# Side-chain swaps in a nanobody against Streptomyces RelE

The target is RelE, the mRNA-degrading toxin of the Streptomyces RelBE system: MSRYRIQYAGEAEKVRNQMPTAFRARFDAAMASTLGNDPYGHGSRPAVPGQEPTRRHATVAGAIVRYYVGGSPSLVVTAVKIIHG

The starting binder is a nanobody: QVQLQESGGGLVQAGGSLRLSCVASGRTSEIDSMVWFRQAPGKERKFVAAILDEFTAYAESVKGRFTISRDNAKNTVHLQMNSLKPEDTAVYYCHSDTEDGADQYWGKGTQVTVSS

This is the structural model for those sequences.
């Protein structure tokens, strides 16, 4: 179980639901093993440098992800945009 | 609203290279990401590569051969295509959307033909 719970909202939820089954399984596992354990690592950068440090971009399983990091008490990563192919 | 215009397509021998450009004009501050798609005759439009800030993503079929890059000063995105193969033959389309996903923009496409 990852340190952060992963959830999907907005357009990211729609994109994830449309992923090919094999890729979605790989993507879900990668989200949990990378951002789920260290949402500020793995090449993550703030979406706007110097502002909103919890609104981030990263690459996960070759896809670009925009997400928010929720701290205590929630400990949640909420993906809001995914670009994959 | 945003207008997108592709250029740089043409006829090239297998193993050759081409560099595509996509120039955005209009309300370019609305643009969040830029994506290249391609469509071969009789096939569905398929993802090729995307860029958002410094982050990039590639289709497996082009990884290591194609490179997407952005010239922020000119609102231009490039697709450097190396080691071209006949299966890369397609119309290449530039696509962008706004941050909230409310608007999506497409270029008219540029033809790439790779001969053996």
């Amino acid at each position: 179980m990852s340190r952060y719970r992963i959830q999907y909202a907005g357009e990211a939820e729609k994109v994830r639901n449309q992923m090919p089954t094999a890729f979605r399984a790989r993507f879900d596992a990668a989200m949990a093993s990378t951002l789920g354990n260290d949402p500020y690592g793995h090449g993550s950068r703030p979406a706007v440098p110097g502002q909103e440090p919890t609104r981030r971009h990263a690459t996960v399983a070759g896809a670009i992800v925009r997400y928010y990091v929720g701290g205590s008490p929630s400990l949640v990563v909420t993906a809001v945009k995914i670009i994959h192919g | 609203q945003v207008q997108l215009q592709e250029s740089g397509g043409g006829l090239v021998q297998a193993g050759g290279s081409l560099r595509l450009s996509c120039v955005a004009s209009g309300r370019t501050s609305e643009i969040d990401s830029m994506v290249w798609f391609r469509q071969a005759p009789g096939k569905e439009r398929k993802f090729v590569a995307a860029i958002l800030d410094e982050f990039t993503a590639y289709a497996e079929s082009v990884k290591g051969r194609f490179t997407i890059s952005r010239d922020n000063a000119k609102n231009t995105v490039h697709l450097q295509m190396n080691s071209l193969k006949p299966e890369d033959t397609a119309v290449y389309y530039c696509h962008s959307d706004t941050e909230d996903g409310a608007d999506q923009y497409w270029g008219k496409g540029t033809q790439v033909t790779v001969s053996s």

The site lies on RelE strands and loops, where basic R45, R55, R66 and K81 accompany H57 and hydrophobic I64 and I83. Numbering is sequential along each chain, with no antibody scheme. All structures and outcomes here are computed predictions, and real binding may differ.

## A57G+T98G

Problem: What do glycines in CDR2 and CDR3, A57G+T98G, do to the starting design?

Solution: They are predicted to impair binding, so the starting design remains the current lead. Binder A57 rests against target I64, which glycine only grazes. G98 gains a backbone hydrogen bond to target K81, but lost packing or added flexibility may outweigh it.

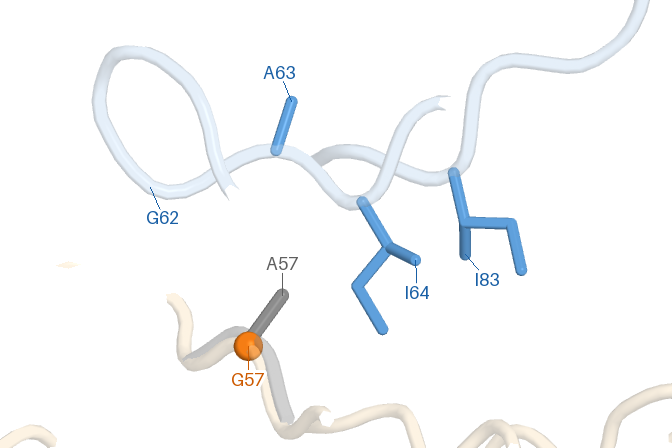
A57G beside target G62, I64 and I83, with the old side chain gray, the new orange and target residues blue. These views use one predicted model apiece and draw its polar contacts as dashes; the discussion ignores those that don't recur across predictions.

## L52P

Problem: How does proline in CDR2, L52P, fare?

Solution: Computed binding goes down sharply. Binder L52 nestles against target H57, I64 and I83, whereas the mutant cannot be placed reliably. Proline probably removes that packing and constrains the backbone.

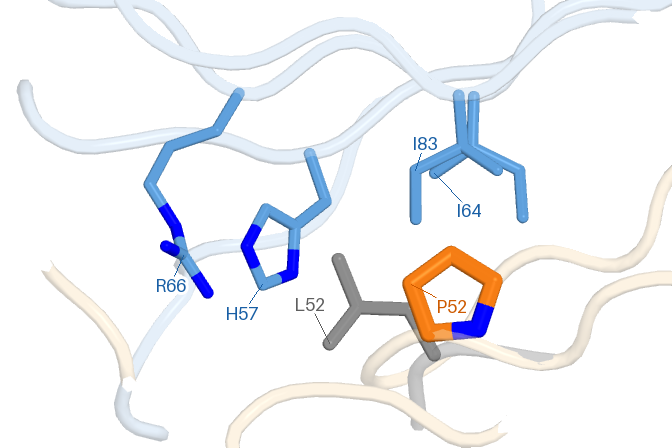
L52P overlaid on the earlier pose, near target H57, I64 and I83.

## V35F+L52Y+T56W

Problem: What follows from three aromatic swaps, V35F+L52Y+T56W?

Solution: A large predicted loss follows, with no dependable binding arrangement. Binder V35 had skimmed target I83, and T56 target T59 and I64. Rings here and in place of L52 may crowd the hydrophobic patch, though no swap can be singled out.

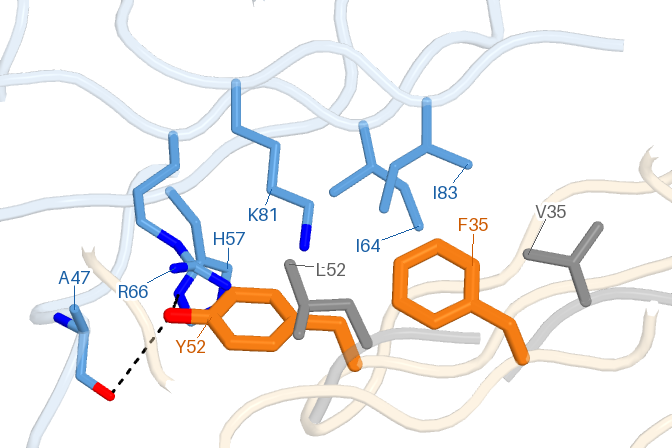
L52Y and V35F near target H57, I64, K81 and I83.

## D32W+S33W+L52Q

Problem: How does D32W+S33W+L52Q, spanning CDR1 and CDR2, compare?

Solution: Predicted affinity is far lower, and the binder's placement becomes uncertain. Tryptophan cannot keep the salt bridges from binder D32 to target R66 and K81. Extra bulk at 33 and a polar glutamine facing the target's isoleucines may also contribute.

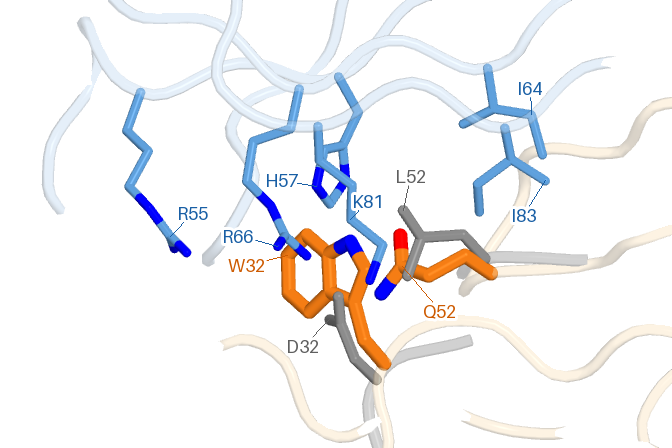
D32W and L52Q overlaid on the earlier pose, near target I64, R66 and K81.

## D53G+F55L

Problem: What happens when D53G+F55L shrinks two CDR2 residues?

Solution: Computed binding is about the same, and the mutant is not kept. Position 53 loses its hydrogen bond to target H57, while leucine keeps phenylalanine's contacts with target R45, H57, A58 and I64. An aromatic ring seems dispensable in this pairing.

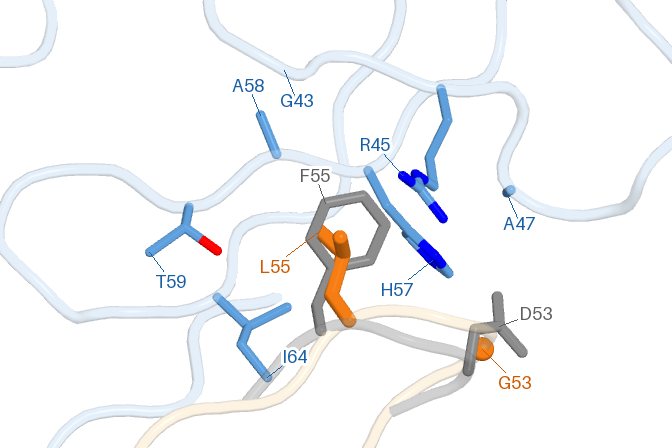
F55L and D53G near target R45, H57, A58 and I64.

## S33A+D100G

Problem: What is the effect of trimming polar groups with S33A+D100G?

Solution: The pair is expected to help and becomes the current lead. Like serine, binder A33 only brushes target K81 and I83, and position 100 has no lasting contact either way. Target I83 now meets binder F47 instead of L52, and binder D97 nears the like-charged target E11. These shifts do not clearly explain the gain.

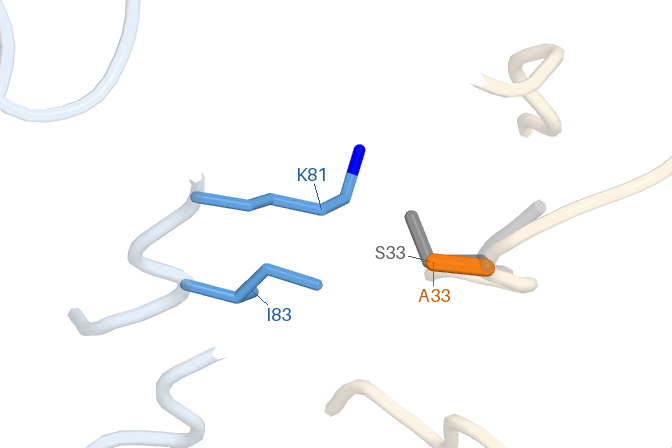
S33A near target K81 and I83.

## F55V+D97Q+A102Y

Problem: How does the new lead respond to F55V+D97Q+A102Y?

Solution: The swaps are expected to hurt badly, leaving no trustworthy model of the complex. Valine may be too short to fill binder F55's place, and glutamine lacks the charge for D97's salt bridge to target K81. Binder A102 had no regular partner.

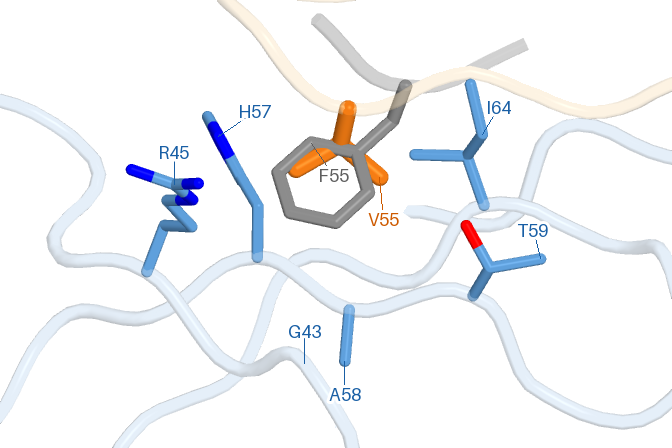
F55V near target R45, H57, A58 and I64.

## T56Y

Problem: What does a tyrosine in CDR2, T56Y, do?

Solution: Predicted affinity is lower. Both side chains merely skim target T59, G62 and I64, so the ring adds no real packing, and the contacts leave the loss unexplained.

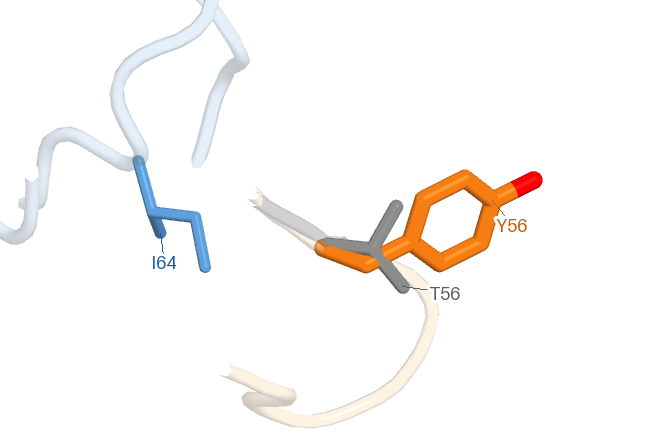
T56Y near target I64.

## D32L+L52K

Problem: What if D32L+L52K removes an acid and adds a base?

Solution: Computed binding falls steeply, and no convincing pose emerges. Leucine cannot form salt bridges with target R66 and K81. Lysine replaces the hydrophobic partner of target H57 and I64, and the basic surroundings may repel it.

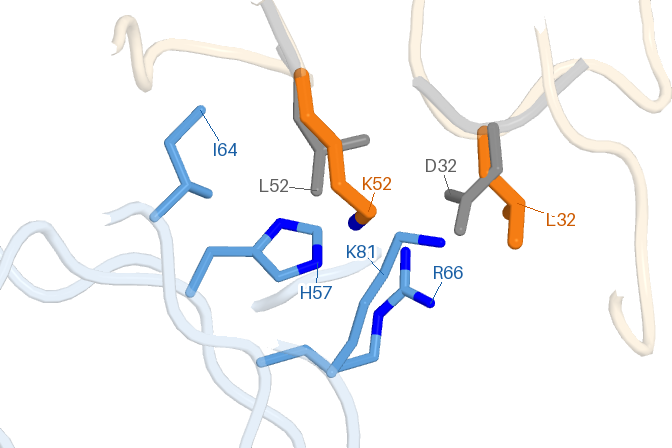
L52K and D32L overlaid on the earlier pose, near target H57, I64, R66 and K81.

## L52P+D97T

Problem: How does proline fare alongside a CDR3 swap in L52P+D97T?

Solution: The predicted loss is large, with the binding geometry unresolved. Threonine gives up the charge that pairs with target K81, but L52P alone was already very costly, so D97T's share is unknown.

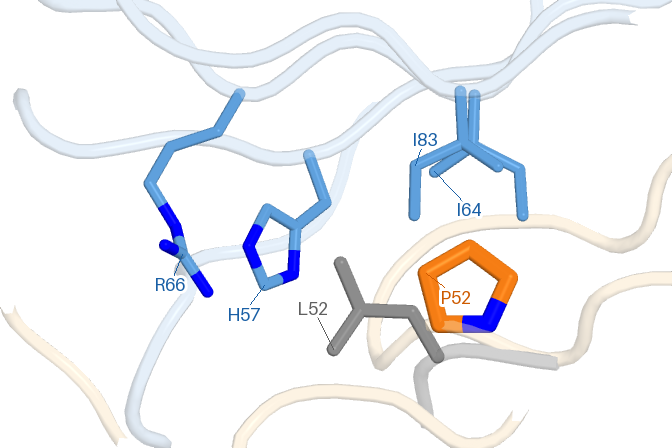
L52P overlaid on the earlier pose, near target H57, I64 and R66.

## M34R

Problem: Does a positive charge in CDR1, M34R, matter?

Solution: Predicted affinity is essentially unchanged, and the current lead stays. Neither methionine nor arginine holds a contact with RelE.

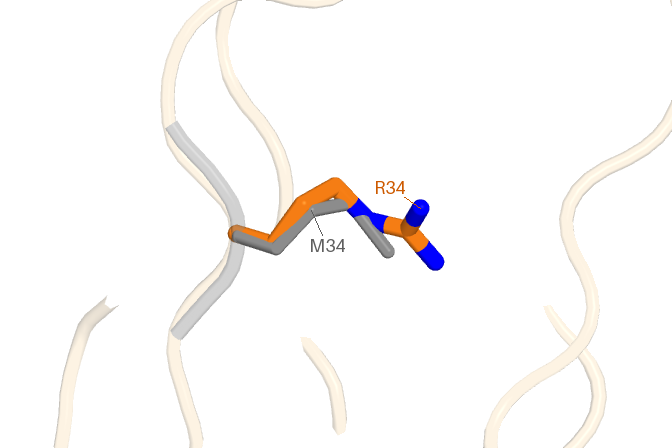
M34R, with no target residue close enough to draw.

## I31L+M34R+D103G

Problem: What about the same arginine within I31L+M34R+D103G?

Solution: Computed binding goes up, and all three swaps are carried forward. None of these positions engages RelE consistently, before or after, but binder D97 no longer sits close to target E11. Reduced repulsion may contribute. M34R alone made little difference, which points to the other swaps or the combination.

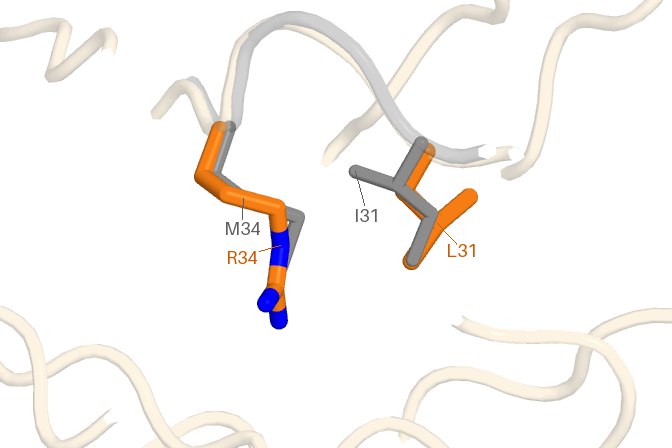
I31L and M34R, with no target residue close enough to draw.

## E54D+D97Q

Problem: What comes of shortening one acid and neutralizing another in E54D+D97Q?

Solution: This is predicted to impair binding severely. In the current lead, binder E54 forms a salt bridge with target R45, which aspartate scarcely reaches. Binder D97's bridge to target K81 becomes a hydrogen bond. Losing both ion pairs probably outweighs binder L52's renewed contact with target I83.

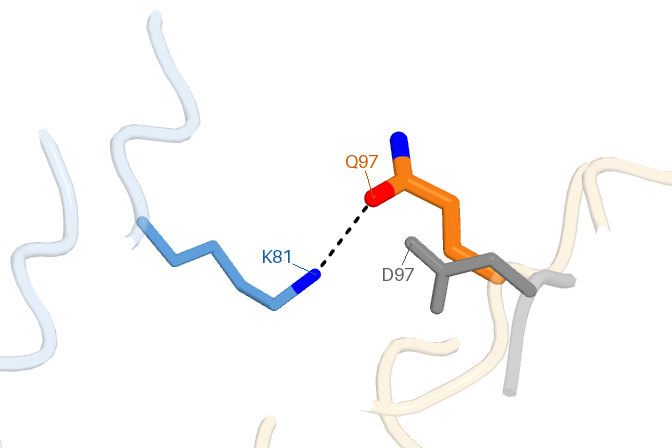
D97Q near target K81.

## L52G+F55L

Problem: How does CDR2 respond to L52G+F55L?

Solution: Predicted affinity is much lower, and the mutant has no reliable placement. Since F55L was tolerated alongside D53G, the likelier cause is glycine at 52, which leaves no side chain against target H57 and I64.

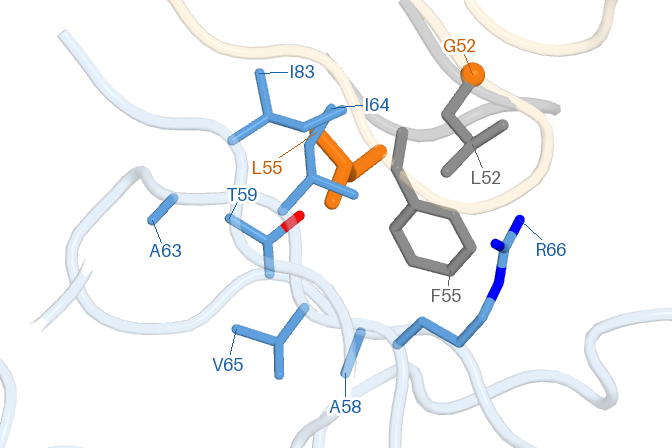
F55L and L52G overlaid on the earlier pose, near target A58, I64 and I83.

## I51L+E99K

Problem: What does I51L+E99K, with its CDR3 charge reversal, bring?

Solution: It brings a large predicted loss. Binder E99's salt bridge to target R55 disappears, as does I51's faint contact with target I64. New packing of binder L52 against target R66 and K81, and of binder D53 against target H57, does not compensate. Lysine plausibly suits this basic surface poorly.

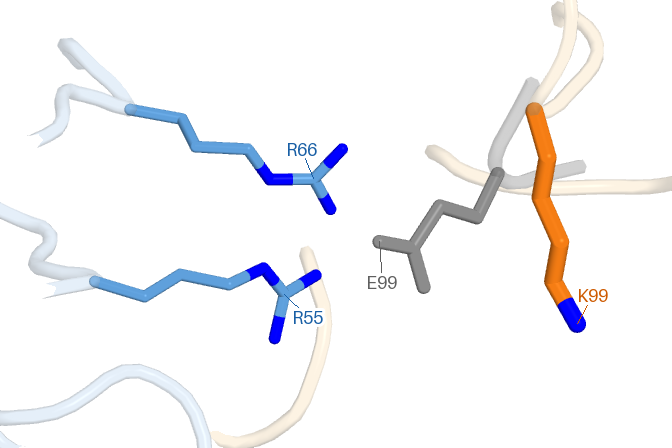
E99K near target R55 and R66.

## D53A

Problem: What does alanine in CDR2, D53A, change?

Solution: It is predicted to improve binding and joins the current lead. The hydrogen bond to target H57 gives way to a light touch, while binder L52 regains target I83 and binder E54 lies against target R45. A small neutral residue may let its neighbours settle closer.

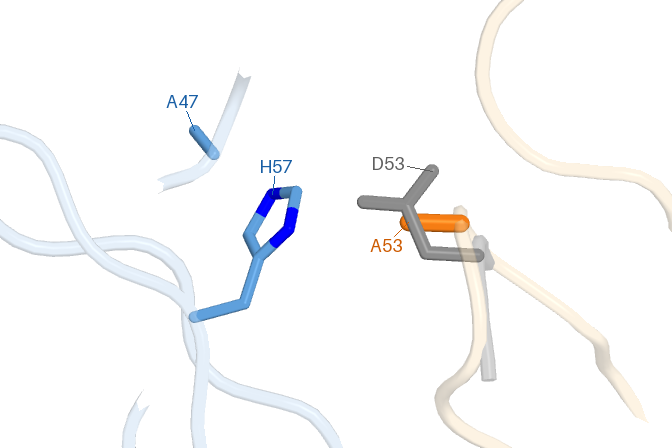
D53A near target A47 and H57.

## A102L+G103Y

Problem: Does enlarging two CDR3 residues with A102L+G103Y make a difference?

Solution: Computed binding holds about level, and the swaps are not adopted. Small or large, these residues find no stable partner on RelE.

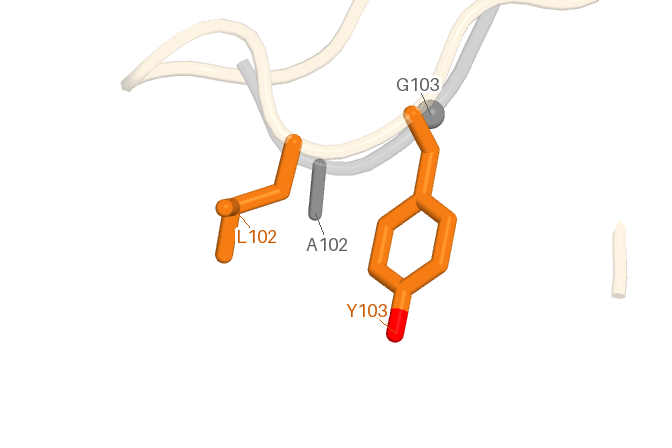
A102L and G103Y, with no target residue close enough to draw.

## The final design

The best design carries I31L+S33A+M34R+D53A+D100G+D103G, with a confidently modelled interface and a large predicted gain over the start.

Its sequence is: QVQLQESGGGLVQAGGSLRLSCVASGRTSELDARVWFRQAPGKERKFVAAILAEFTAYAESVKGRFTISRDNAKNTVHLQMNSLKPEDTAVYYCHSDTEGGAGQYWGKGTQVTVSS

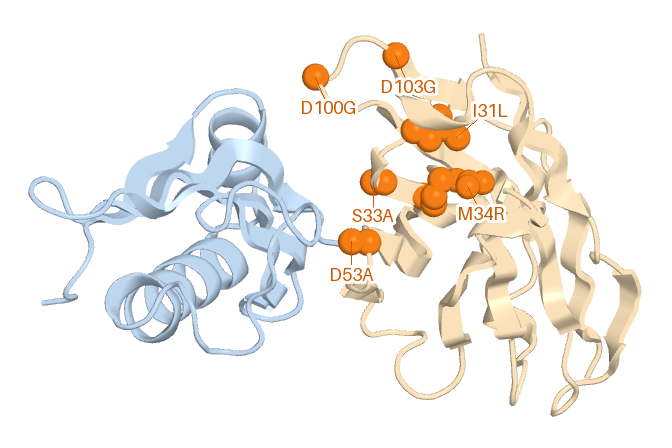
The final complex, with RelE pale blue, the binder pale orange and side chains changed from the start as orange spheres.

## What RelE wants from a binder

The predictions favor acids facing RelE's bases: binder D32 with target R66 and K81, D97 with target K81, E99 with target R55, and the long E54 beside target R45. They also favor hydrophobic packing, with leucine at 52 against target H57, I64 and I83, phenylalanine or perhaps leucine at 55, alanine at 57 against target I64, and framework F47 against target H84 and G85. At 53, alanine is preferred to a hydrogen-bonding aspartate.

The predictions argue against replacing L52, putting a large ring at 56, or removing the acids at 32, 97 and 99, although most of that evidence comes from combined swaps.